User: The target is a bacterial nucleoside 2-deoxyribosyltransferase: MKRIYLASPLGFATSTMAFMGDLVAALEPIVAVENPWDKTEFSEAILACSTIDSYAERIAKLEAINFEIGRSNTEMIDRSDAVFAVLDGVDVDSGTAAEIGYAFGTGKKVYGIRTDFRLAGDNLGSTVNLQIEYFIHASGGRIVSTVDDLVECGRELSSSLA

The starting design is an 88-residue minibinder: GKKINLTKKQRKRLERYVKVLERYISEDNPNIAEARMLLFAFAMLISSIGKKEPEVLRIYVRYMGEAGGSIKSQLEAAKKAAEEILSR

Backbone model:
Amino acid sequence: MKRIYLASPLGFATSTMAFMGDLVAALEPIVAVENPWDKTEFSEAILACSTIDSYAERIAKLEAINFEIGRSNTEMIDRSDAVFAVLDGVDVDSGTAAEIGYAFGTGKKVYGIRTDFRLAGDNLGSTVNLQIEYFIHASGGRIVSTVDDLVECGRELSSSLA
Amino acid sequence: GKKINLTKKQRKRLERYVKVLERYISEDNPNIAEARMLLFAFAMLISSIGKKEPEVLRIYVRYMGEAGGSIKSQLEAAKKAAEEILSR
């Protein structure tokens, strides 16, 4: 079974969380999904920092945890066959954009989904930031506008040459 | 509402979140970066529980969807979501 990393914005409103749940449910029959939001060990480690009285010590430990999260996400991308990125929002989330660039630079195919109908500025001819759009298409992927079309990308990935 | 099957470990973690969230809510000027990391950590726990208990996601979505843009409003919404999950 092919493996994908789900690049989805962190800390956004509840629609992002519910939508992410819908995406995972739709994709799991077809591809193995690496979802960074599933890493409960980081949740536990961050919560444990709340018991540290020294502000300087607490911040140092939180910074270390942030670096470990970044390393963990990188490892998940490295072991994945492709990245599926959620592109909704006025702009593509900076963390998602960084993960797309890394994935492209390391030879991973990138697919994007954008269900957001809002126009973002005057950049005719582009769906999102031109650099993100280039990386997605140059990787051999594409941007789709519906969950059903993203599921089809998953089917294409699963049926690609082994 | 529907009953939610939390493990003992999950219940204890949610109880700890309620206490920590209340502490940040009660501060006049909570550190925004710390609060955002706490909310990030909470969302990860909710996502994990929600894999087998989808009602947890529905409760989270309802409360966080009603939150205003301020960090305190988000902290309050997260605390209320955790309290409802624990009450089920």

Where do they meet?

Model: Binder helix 1 faces the target's Ser43, Glu44 and Leu47. Helix 2 runs past target Trp37, Asp38 and Ile46, and helix 3 covers target Thr14 and Met17. All structures and binding outcomes here are model predictions, not measurements.

User: Taking the best design so far as the reference, how does binder lysine 51 to valine compare?

Model: Its predicted affinity closely matches the reference. This helix 2 position loses its salt bridge to target Asp38, which seems dispensable, while binder Ser48 picks up contact there.

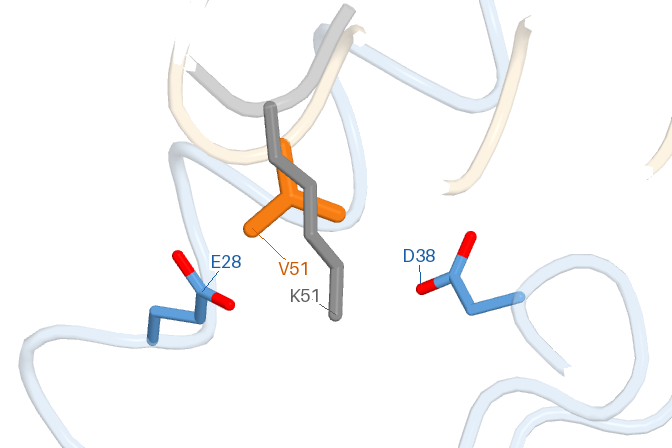
Lysine 51 to valine near target Glu28 and Asp38, with the old side chain gray, the new orange and target residues blue. Throughout, dashed lines are the polar contacts of just the one model drawn; the text goes by what most predictions agree on, which may be fewer bonds.

User: Should I expect alanine 41 to threonine to boost binding?

Model: No, expect a steep decline. Ala41, in helix 2, nestles against target Ser43 and Ile46, its backbone hydrogen-bonding to Ser43. The mutant cannot be placed reliably, perhaps because a branched side chain does not fit.

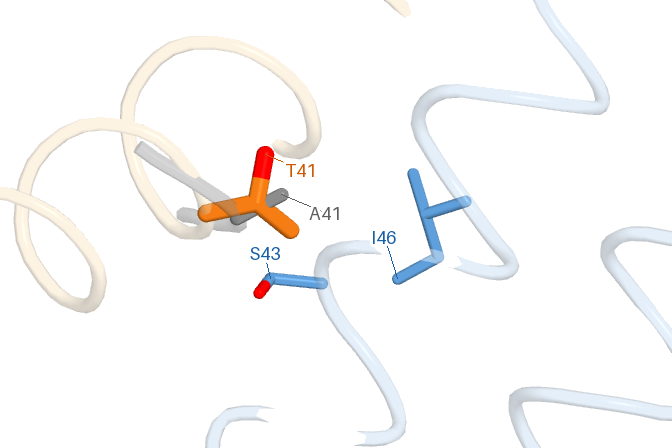
Alanine 41 to threonine near target Ser43 and Ile46.

User: Is leucine 38 to glutamine with lysine 51 to asparagine stronger or weaker?

Model: Neither, as modelled. In helix 2, Gln38 hydrogen-bonds to the target's Ile46 backbone, where leucine only grazed Leu47, and Asn51 replaces the Asp38 salt bridge with a hydrogen bond. Binder Tyr17 and Ala41 each lose a bond to target Ser43, so gains and losses may cancel.

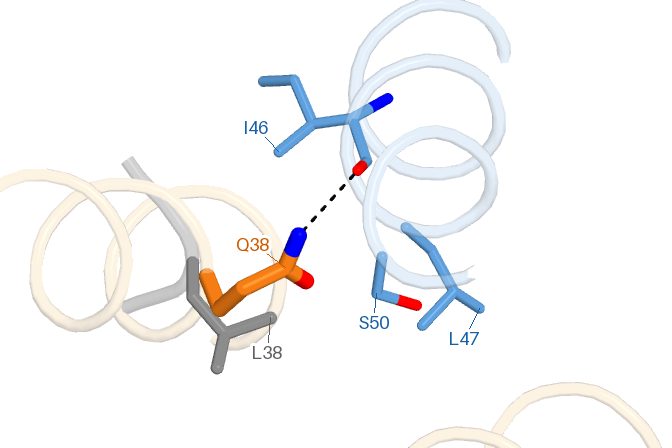
Leucine 38 to glutamine near target Ile46, Leu47 and Ser50.

User: Alanine 43 to leucine with leucine 45 to phenylalanine: better, worse or tie?

Model: A predicted tie. Binder Leu43 reaches beyond target Trp37 to Leu10 and Met17, while position 45 still only brushes target Ser43. The extra hydrophobic contact brings no net gain.

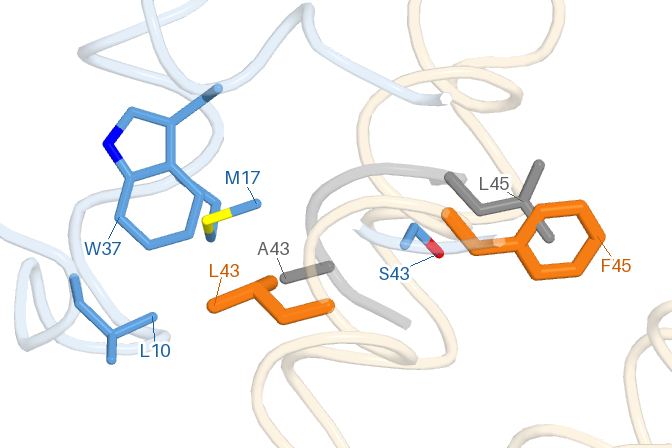
Alanine 43 to leucine and leucine 45 to phenylalanine near target Leu10, Met17, Trp37 and Ser43.

User: Does methionine 64 to alanine strengthen the hold?

Model: No, computed binding stays roughly level. Most of this helix 3 residue's contact with target Thr14 disappears, suggesting it contributes little.

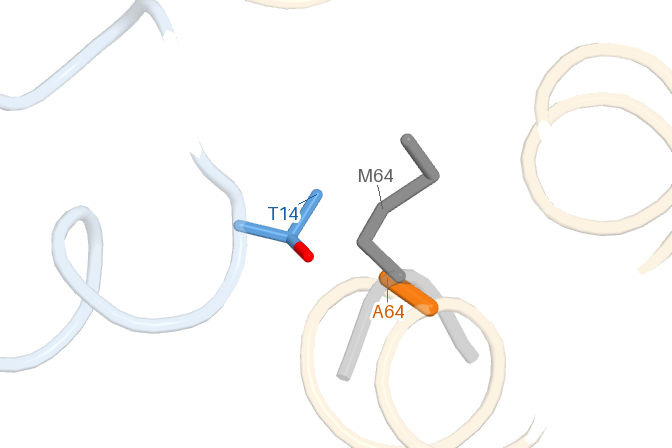
Methionine 64 to alanine near target Thr14.

User: Is arginine 13 to methionine worse at binding?

Model: No, it is predicted to be far better and becomes the reference. Arg13, in helix 1, formed a salt bridge with target Glu44. Methionine lies against both Ser43 and Glu44 while binder Lys9 takes up the bridge, so the mutant plausibly gains packing without sacrificing charge pairing.

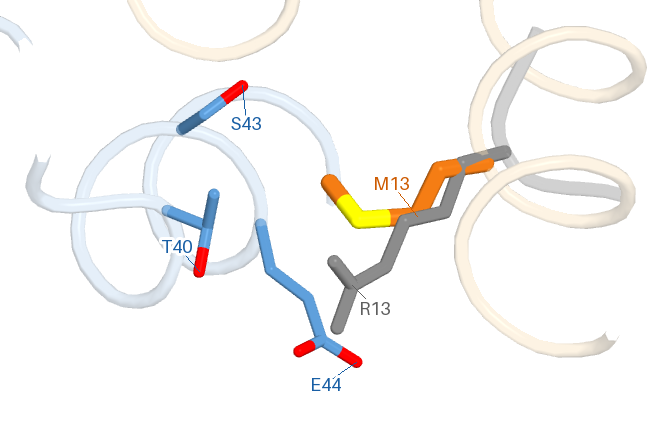
Arginine 13 to methionine near target Ser43 and Glu44.

User: How does methionine 37 to arginine compare?

Model: It is expected to match the reference, so it is not kept. This helix 2 position retains target Ile46 but swaps packing on Leu62 for a hydrogen bond to Asn66, apparently an even trade.

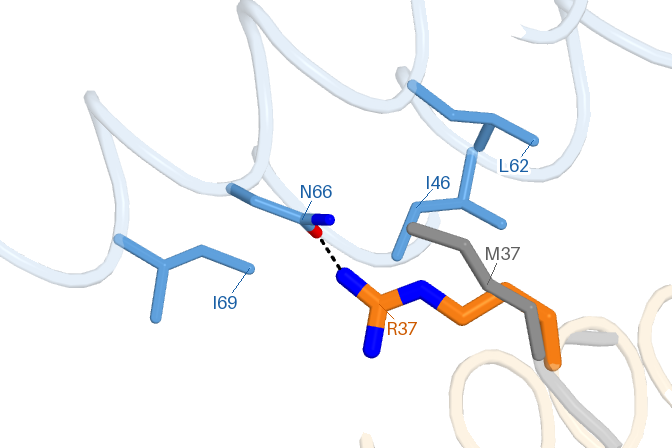
Methionine 37 to arginine near target Ile46, Leu62 and Asn66.

User: Would methionine 37 to glycine with methionine 44 to alanine help?

Model: No, expect much weaker binding. Helix 2 gives up most of its packing on target Ile46 and Leu62 at position 37, and on Trp37, Lys39 and Phe42 at position 44. Glycine may also loosen the helix. Either substitution could be responsible.

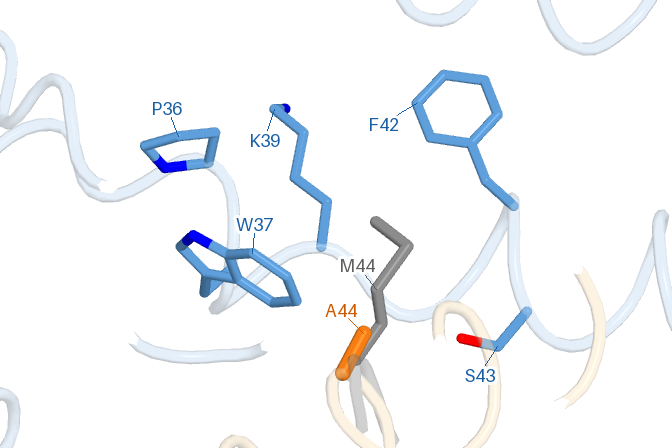
Methionine 44 to alanine near target Trp37, Lys39 and Phe42.

User: Stronger or weaker: valine 20 to alanine with methionine 37 to arginine?

Model: Stronger, by prediction, and both carry forward. Arg37 again bonds to target Asn66, Ala20 in helix 1 largely withdraws from target Leu47 and Ser50, and binder Ile46 now meets target Met17. Since arginine alone tied, alanine seems to matter, alone or in combination, perhaps by letting the binder resettle.

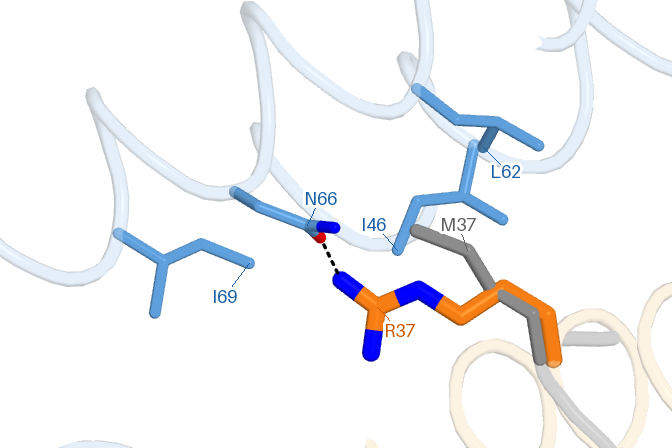
Methionine 37 to arginine near target Ile46 and Asn66.

User: How would you tag arginine 16 to alanine, arginine 36 to glutamine and glutamine 74 to lysine together?

Model: Better, as computed, making this the reference. Position 16, in helix 1, drops its salt bridge to target Glu44 but still touches Leu47, and binder Ser48 gains contact with target Asp38. Positions 36 and 74 make no lasting target contact before or after. The contacts do not clearly explain the gain.

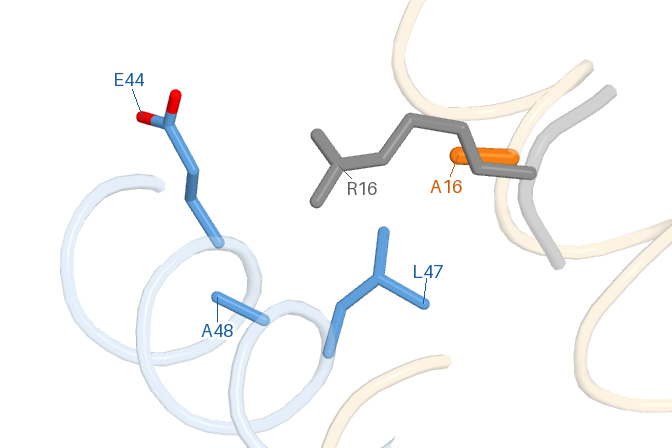
Arginine 16 to alanine near target Glu44 and Leu47.

User: Does serine 47 to proline with glycine 65 to asparagine strengthen binding?

Model: No, predicted binding weakens. Pro47 keeps target Trp37 and adds Asp38, and position 65 still only skims target Thr14. However, binder Ala43 and Ile46 lose target Met17, possibly because proline distorts helix 2.

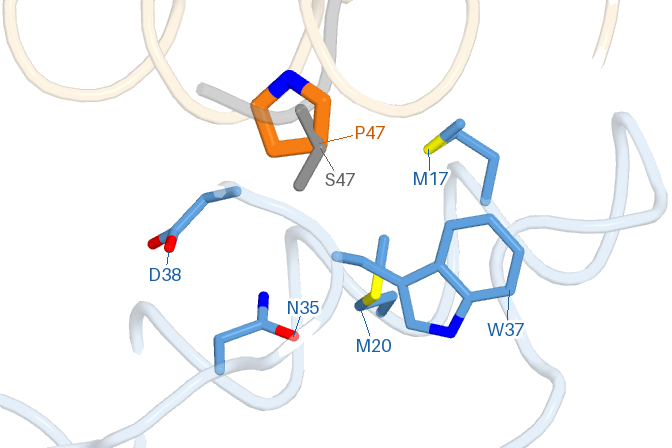
Serine 47 to proline near target Met17, Trp37 and Asp38.

User: Is lysine 51 to tyrosine with methionine 64 to aspartate worse?

Model: Yes, far worse in the model. Tyr51 touches target Val24 and hydrogen-bonds to Asn35 and Asp38, but forfeits salt bridges to Glu28 and Asp38. Asp64 adds a hydrogen bond to target Thr14. Both positions tolerated smaller neutral residues earlier, so tyrosine's bulk or partial burial of aspartate's charge may be the cost.

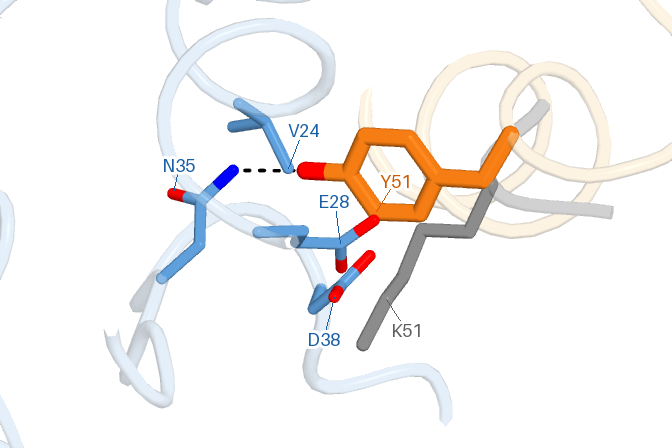
Lysine 51 to tyrosine near target Val24, Glu28, Asn35 and Asp38.

User: How does tyrosine 17 to arginine compare?

Model: It falls far short in predicted affinity, with no dependable placement. Tyr17, in helix 1, rests on target Leu47 and hydrogen-bonds to Ser43's side chain and backbone. Flexible, charged arginine probably cannot reproduce that fit.

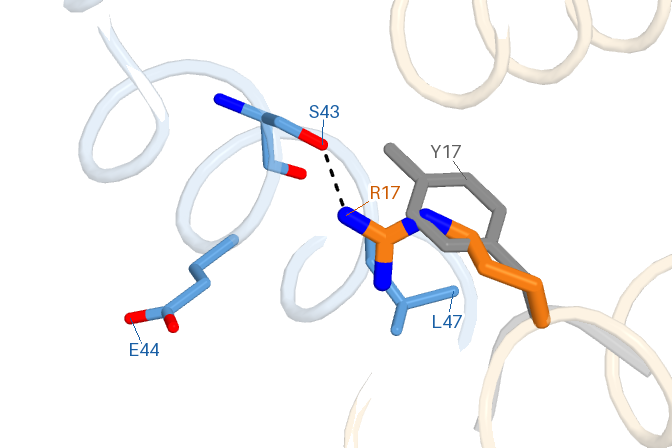
Tyrosine 17 to arginine near target Ser43, Glu44 and Leu47.

User: Should I expect a boost from changing tyrosine 17, methionine 44 and leucine 45 all to phenylalanine?

Model: No, expect a large decline. Phe17 keeps target Leu47 but has no hydroxyl for Ser43, and binder Ala41 loses its bond there too. Phe44 trades target Phe42 for Ser43, while Phe45 remains peripheral. The missing hydroxyl and the rigid ring at 44 are both suspects.

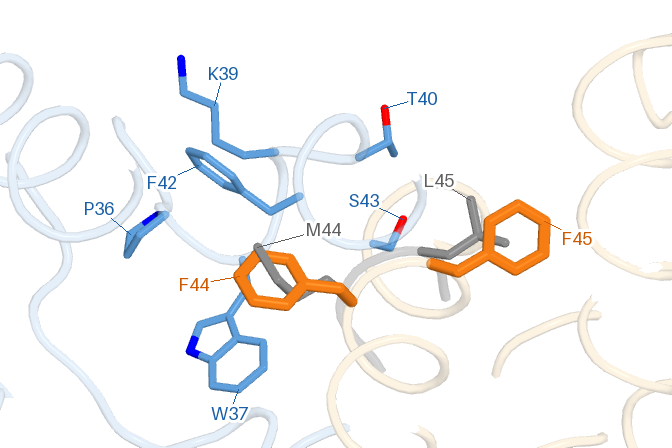
Methionine 44 to phenylalanine and leucine 45 to phenylalanine near target Trp37, Phe42 and Ser43.

User: Is methionine 44 to aspartate stronger or weaker?

Model: Much weaker, by prediction, and no convincing complex emerges. Met44 lies against target Trp37, Lys39 and Phe42, a largely hydrophobic surface that likely suits a short, charged side chain poorly.

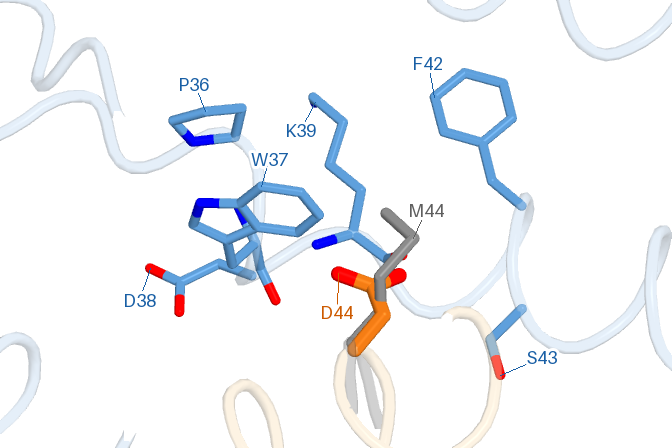
Methionine 44 to aspartate near target Trp37, Lys39 and Phe42.

User: Which design comes out best, and what does this target want?

Model: The best, predicted to bind far better than the start, carries arginine 13 to methionine, arginine 16 to alanine, valine 20 to alanine, arginine 36 to glutamine, methionine 37 to arginine and glutamine 74 to lysine: GKKINLTKKQRKMLEAYVKALERYISEDNPNIAEAQRLLFAFAMLISSIGKKEPEVLRIYVRYMGEAGGSIKSKLEAAKKAAEEILSR

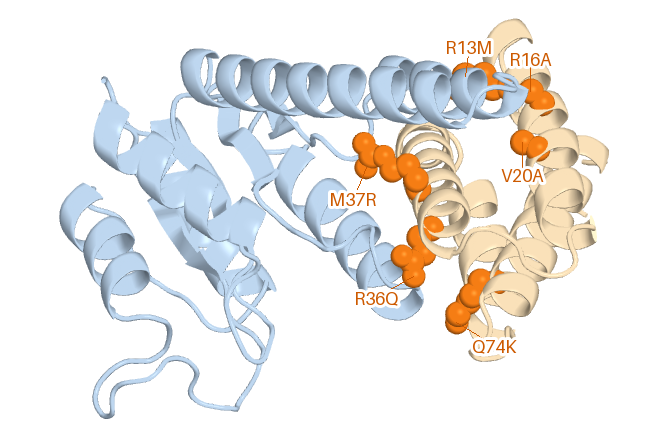
The final complex, with the target pale blue, the binder pale orange and substituted side chains as orange spheres.

The predictions favor surrounding target Ser43 with binder Met13 for packing, Tyr17 for hydrogen bonds and a small Ala41, while binder Lys9 pairs with target Glu44. They favor flexible, hydrophobic Met44 against target Trp37 and Phe42, and a long methionine or arginine at binder position 37 over target Ile46. Alanines at binder positions 16 and 20 suit the Leu47 region, though neither appears alone.

Binder positions 51 and 64 tolerate smaller neutral residues, but Tyr51 with Asp64 fares badly. The predictions also argue against threonine at 41, arginine at 17, aspartate at 44 and, less certainly, proline within helix 2.